Engineer: The target is a bacterial addiction module antidote protein: MNSGTSRPHDEAVVEMLKADPEFANEYLAVALEQADQPGGQQALLAALRHIAEAQGMSAVAERAGMPRESLYRALSPRGNPTLKTWLAVLNATGLHLSVVRPH

The starting nanobody, numbered sequentially along its chain, is: QVQLVETGGGLVQAGGSLRLSCVASGGTFILYGVGWFRQAPGKERDFVAGIRWSNGKTYYQDSVKGRFTISRDNAKNTVYLQMNSLKPEDTAVYYCKALVRYLGGPPGLNAVWGRGTLVTVSS

A model of the two together, with the target as the first chain:
């Protein structure tokens, strides 16, 4: 009888991302905008993990050129992927970074 | 700080209808998505329907397609679930869940759950 636990939350987000892949842009954009705040890097990691889960962790790992367990560990709550690894995963999900000025 | 309050649950005969409401209030936030979930006794919480806030796109579990309709009122931060042709199998506590961006709170999109509203469908 879970009410607001991490597992029901993860399932809900992943189901939305499967049904509406373009939502990944909005989801990740919020995390990126807030990445320099306390907890922001953890939120960014979680956002990419949910996007990868929606596409299939094995498929994403293959496209990123890494073992599935390495991907899972890198995107886990305690993960600390290198910039290279993070970018490889991002590109494997079909996303890329762009820079905008906040003003 | 953001709270979700569900209303509209109750007892209804099979074949009947109910309309659930979920109102998001409290604090300063931006909605990104709202969904309905349900949990029958002894079962896991299941997704029912959802709506993407930016464009109004809707999603439904196959078992409710054609019977349930999710809709929203942007101005009131309110989401509705119109439930028609109800069956005893629809008996559950219905929860709404919102994905929100807090203005001045935890970063990222955060999930907020309502307390639930009981729907009982008798045969």
């Amino acid at each position: 009888m879970n009410s607001g636990t991490s597992r029901p939350h993860d399932e809900a987000v992943v189901e939305m991302l499967k049904a509406d892949p373009e939502f990944a842009n909005e989801y990740l954009a919020v995390a990126l905008e807030q990445a320099d705040q306390p907890g922001g890097q953890q939120a960014l990691l979680a956002a990419l993990r949910h996007i990868a889960e929606a596409q299939g962790m094995s498929a994403v790992a293959e496209r990123a050129g890494m073992p599935r367990e390495s991907l899972y560990r890198a995107l886990s709550p305690r993960g600390n992927p290198t910039l290279k690894t993070w970018l490889a995963v991002l590109n494997a999900t079909g996303l890329h970074l762009s820079v905008v000025r906040p003003h | 700080q953001v709270q979700l309050v569900e209303t509209g649950g109750g007892l209804v005969q099979a074949g009947g209808s109910l309309r659930l409401s979920c109102v998001a209030s409290g604090g300063t936030f931006i909605l990104y998505g709202v969904g309905w979930f349900r949990q029958a006794p002894g079962k896991e919480r299941d997704f029912v329907a959802g709506i993407r806030w930016s464009n109004g796109k809707t999603y439904y579990q196959d078992s409710v397609k054609g019977r349930f309709t999710i809709s929203r009122d942007n101005a009131k931060n309110t989401v509705y679930l119109q439930m028609n042709s109800l069956k005893p199998e629809d008996t559950a506590v219905y929860y709404c869940k919102a994905l929100v961006r807090y203005l001045g709170g935890p970063p990222g999109l955060n999930a907020v759950w309502g307390r639930g509203t009981l729907v009982t469908v008798s045969s």

Analyst: All the structures and binding effects here are computed, and none comes from a measurement.

Engineer: Tell me what Y59→L + A111→Y does to affinity for the target.

Analyst: It lowers the predicted affinity. In the starting binder, Y59 in CDR2 rests against target A19 and D20 and hydrogen-bonds to D20, while A111 in CDR3 sits against target H9. Leucine cannot make that bond, and tyrosine may be too bulky at 111. The mutant has no reliably modelled pose, though, so neither explanation can be checked.

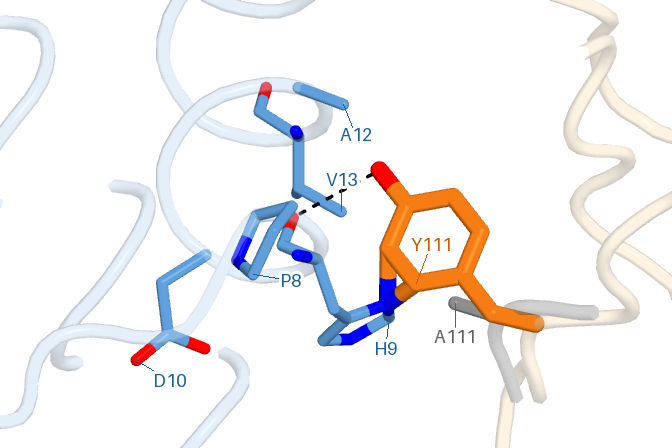
A111→Y near target H9, A12 and V13, with the old side chain in gray, the new one in orange and target residues in blue. Here and below, any dashes link polar atoms that lie close in one sampled model; a bond that most other predictions lack is treated as absent in the text.

Engineer: Will K57→H + Y59→V let the binder engage the target more strongly?

Analyst: Yes, more strongly, according to the prediction. In CDR2, K57 has a salt bridge to target D20, which histidine only grazes. V59 keeps tyrosine's contact with target A19 and D20 but lacks its hydrogen bond. These losses don't explain the gain, though they suggest that neither polar link is essential. This mutant becomes the parent sequence.

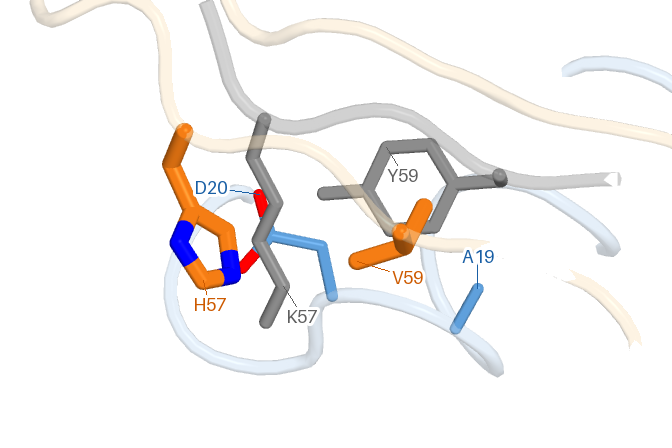
K57→H + Y59→V beside target A19 and D20.

Engineer: Does G33→L reduce the binder's affinity for the target?

Analyst: No, predicted affinity seems to increase. Glycine at this CDR1 position hardly reaches target M16, whereas leucine nestles against both M16 and F23. It probably fills a gap over these hydrophobic side chains and shields them from water. Binder R52 also moves toward target D20, giving up its salt bridge to E26. L33 joins the parent sequence.

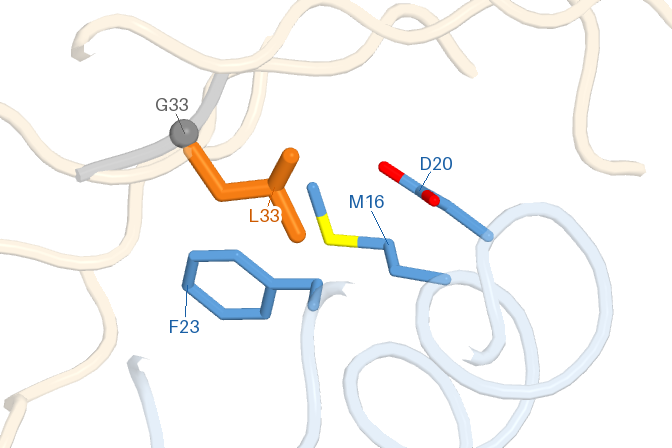
G33→L with target M16, D20 and F23.

Engineer: Could you tell me if G108→S + L109→F makes this a weaker binder?

Analyst: Yes, a much weaker binder in the prediction. In the parent's CDR3, the backbone of G108 hydrogen-bonds to target Q34, and L109 lies across target F23, Y27 and V30. Both replacements add bulk, which may crowd a close fit. No dependable pose emerges, and the two effects can't be separated here.

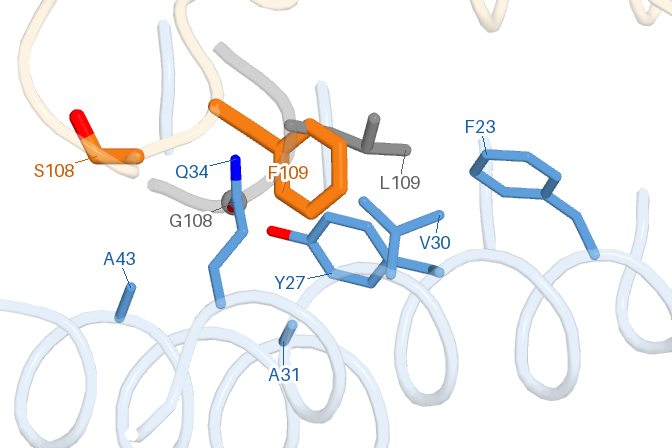
G108→S + L109→F near target F23, Y27, V30 and Q34.

Engineer: Is the R52→L + L99→Y mutant a stronger binder?

Analyst: No, it's predicted to be far weaker. The parent's R52, in CDR2, forms salt bridges with target D20 and E22 and leans on F23. Leucine touches target M16 and F23 but has no charge to offer. In CDR3, L99 contacts target V13 and F23, while tyrosine leaves F23 and lies against D10, A12 and V13. The whole binder shifts, which could reflect the lost charge pairing, the larger ring or both.

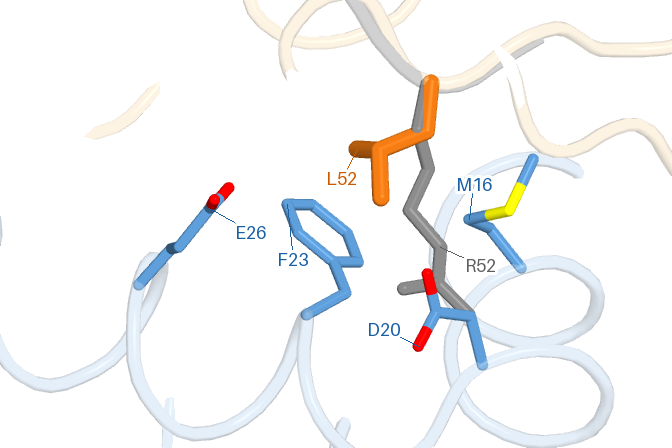
R52→L near target M16, D20, F23 and E26, with the old binder laid onto the new pose.

Engineer: Is Y32→R + N110→H an upgrade?

Analyst: Yes, a predicted upgrade. In CDR1, position 32 trades tyrosine's contact with target F23 and V30 for a salt bridge to E26. In CDR3, N110 has no lasting contact, and histidine just brushes target H9. Binder K97 also gains a salt bridge to target E15, while binder S54 loses its hydrogen bond to E26. The added charge pairs may suit this acidic surface, but neither mutation can take the credit alone. Both enter the parent sequence.

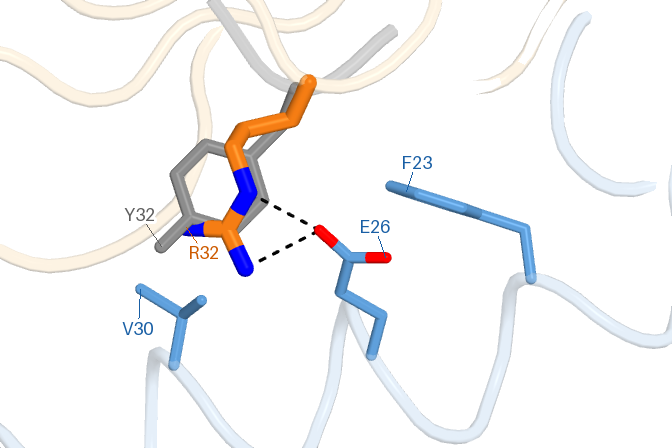
Y32→R with target F23, E26 and V30.

Engineer: What does L109→V + A111→L do to affinity?

Analyst: It lowers the computed affinity sharply. The shorter valine at 109 keeps target Y27 and V30 but no longer reaches F23. Leucine at 111 touches target A12 and V13 but loses the backbone hydrogen bond that alanine makes to H9. The salt bridge from binder K97 to target E15 goes too. My inference is that CDR3 sits less well with one side chain shortened and the other enlarged.

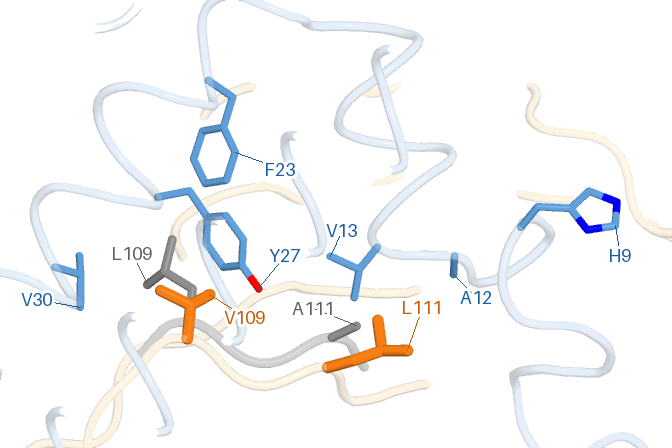
L109→V + A111→L with target H9, A12, V13, F23, Y27 and V30.

Engineer: Will V59→K let the binder engage the target more strongly?

Analyst: Yes, the modelled binding is stronger. By now V59 only skims target A19 and D20, and the longer lysine settles against D20. A positive charge near that aspartate plausibly helps, although no salt bridge appears. Binder F37 also gains contact with target A19, and binder K97 lies more closely against E15. K59 is carried forward.

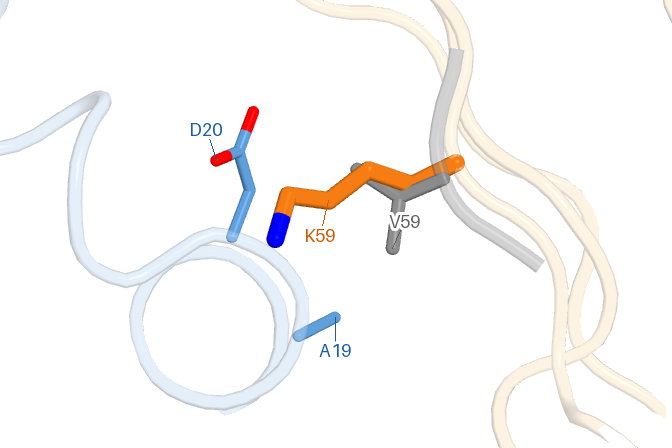
V59→K beside target A19 and D20.

Engineer: Does H57→N reduce affinity for the target?

Analyst: No, predicted affinity seems steady. Neither histidine nor asparagine holds a persistent contact with the target from this CDR2 position, which probably explains the indifference. Framework R45 of the binder picks up contact with target E15, to no evident benefit. The parent sequence keeps H57.

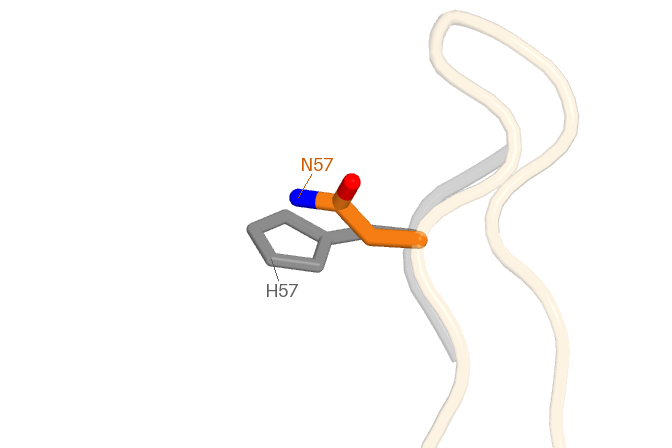
H57→N, with no target residue close enough to be drawn.

Engineer: I was wondering whether G108→S by itself makes this a weaker binder.

Analyst: Yes, weaker by the prediction. The backbone hydrogen bond to target Q34 disappears, and serine offers only a glancing touch on V30. Next door, binder P107 loses target G39 and G40. Glycine can adopt backbone angles that are difficult for other residues, and the loop may depend on that freedom.

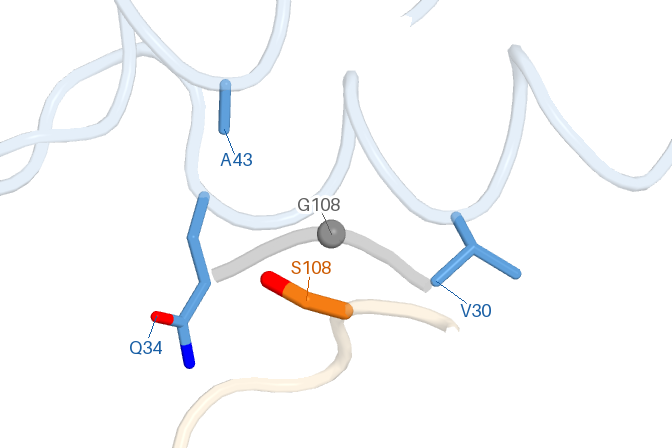
G108→S near target V30, Q34 and A43.

Engineer: Is the R32→Y mutant a stronger binder?

Analyst: No, it's expected to bind about as well. Restoring tyrosine removes the salt bridge to target E26, but the ring lies against F23, E26 and V30. Broader contact apparently makes up for the charge pair. That also cautions against crediting arginine alone for the earlier gain with N110→H. R32 stays.

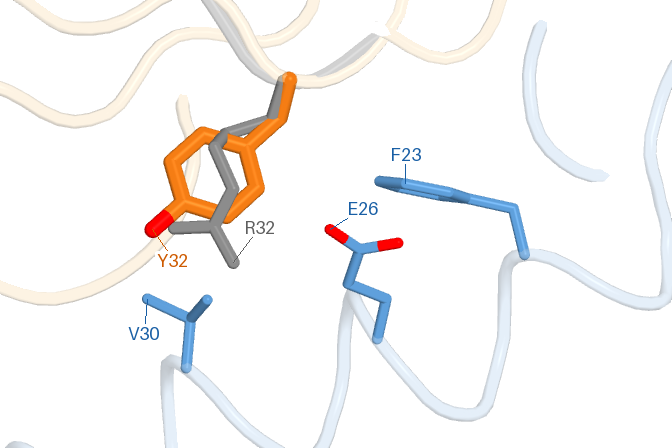
R32→Y with target F23, E26 and V30.

Engineer: Is G108→P + L109→V an upgrade?

Analyst: No, a large predicted downgrade. Proline touches target Y27, V30 and A31, but the backbone bond to Q34 is gone. Valine keeps only Y27 out of leucine's contacts with target F23, Y27 and V30. The pose shifts, and binder R52 comes off F23 as well. Stiffening the loop while shortening its hydrophobic anchor probably unseats it, though each mutation's share is unknown.

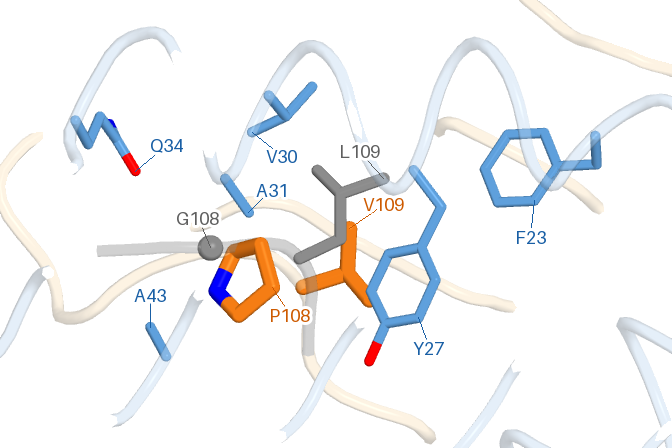
G108→P + L109→V with target F23, Y27, V30, A31 and Q34.

Engineer: Tell me what L99→F does to affinity.

Analyst: It lowers it in the model. Phenylalanine retains leucine's contacts with target V13, M16 and F23 and adds L17 and Y27. However, binder R52 loses its salt bridge to target E22, and binder K59 moves from D20 to a hydrogen bond with the A19 backbone. The larger ring may disturb the fit of CDR2, so touching more of the target need not help.

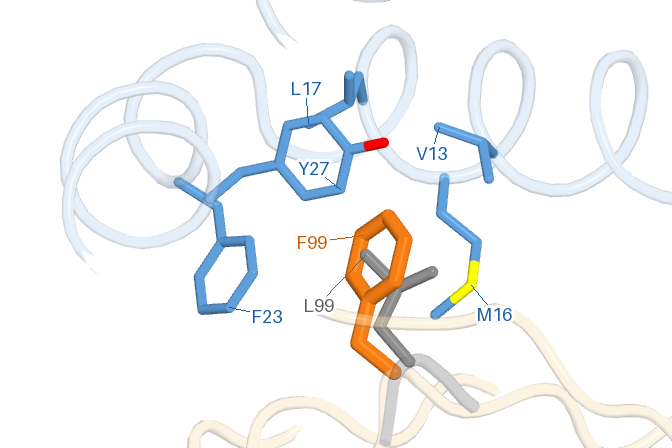
L99→F among target V13, M16, L17, F23 and Y27.

Engineer: Will V34→I + P107→Y let the binder engage the target more strongly?

Analyst: No, less strongly, going by the prediction. At CDR1 position 34, valine and isoleucine both have only marginal contact with target M16. The visible change is in CDR3, where proline fits against target Q34, G39, G40 and A43, while tyrosine keeps Q34 and turns to Q37 and P38. Losing that compact fit where the target's loop meets a helix is the likelier cause, though it isn't isolated.

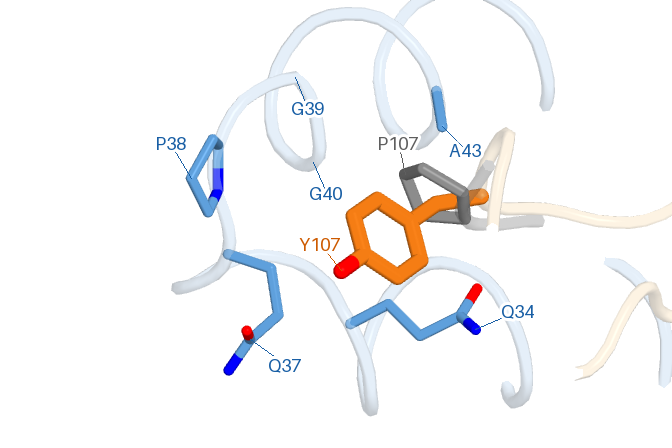
P107→Y near target Q34, Q37, P38, G39, G40 and A43.

Engineer: Does R32→I reduce affinity for the target?

Analyst: Yes, predicted affinity falls steeply. Isoleucine touches only target F23, giving up all contact with E26, and binder R52 loses its salt bridge to target E22. Arginine and tyrosine both reach E26 in this background and fare alike. That suggests position 32 needs a long side chain with a polar end, whether charged or not.

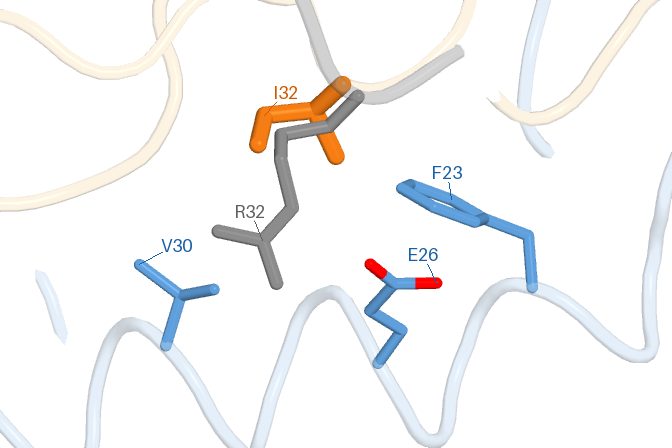
R32→I with target F23, E26 and V30.

Engineer: Could you tell me if L99→N + L109→M makes this a weaker binder?

Analyst: Yes, it's predicted to be far weaker. In the parent, L99 covers target V13, M16 and F23, and L109 covers F23, Y27 and V30. Asparagine brings a polar amide to a hydrophobic patch, and methionine replaces a branched side chain with a more flexible one. Either could hurt, but the pose is too uncertain to say which.

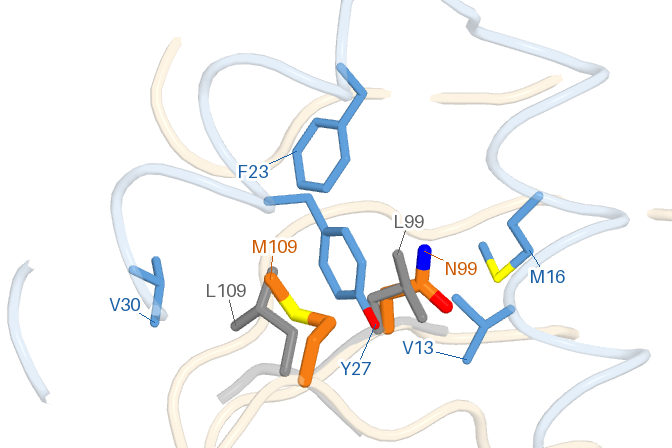
L99→N + L109→M near target V13, M16, F23, Y27 and V30, with the mutant laid onto the parent's pose.

Engineer: Which design comes out best overall?

Analyst: The one carrying Y32→R + G33→L + K57→H + Y59→K + N110→H relative to the start. It is predicted to bind far better than the starting nanobody, and its interface is modelled with confidence.

Its sequence is: QVQLVETGGGLVQAGGSLRLSCVASGGTFILRLVGWFRQAPGKERDFVAGIRWSNGHTKYQDSVKGRFTISRDNAKNTVYLQMNSLKPEDTAVYYCKALVRYLGGPPGLHAVWGRGTLVTVSS

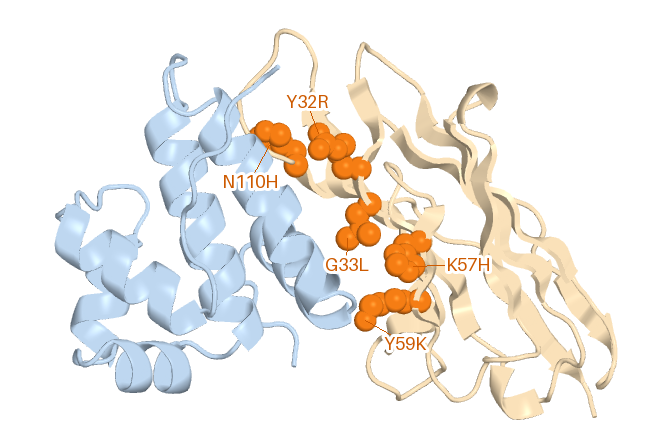
The whole final complex, with the target in pale blue, the binder in pale orange and side chains that differ from the start as orange spheres.

Engineer: What does this target want from a binder?

Analyst: The predictions favor close hydrophobic cover of the target's helical surface at V13, M16, F23, Y27 and V30. Binder leucines at 33, 99 and 109 provide it, and adding L33 helps on its own. Framework F37, F47 and W113 extend the contact along the target from A19 back to P8.

Around that core, they favor positive side chains facing the target's acids: binder K97 and R45 at E15, R52 at D20 and E22, K59 beside D20, and R101 at E33. Binder position 32 does equally well with arginine or tyrosine reaching target E26, and position 57 accepts histidine or asparagine.

In CDR3, they favor keeping the compact P107, along with G108 and A111, whose backbones bond to target Q34 and H9. The clearest things to avoid are isoleucine at 32, phenylalanine at 99 and serine at 108. Every mutant that replaces R52, P107, L109 or A111 is also predicted to be weaker, but each carries a second mutation, so those warnings are less certain.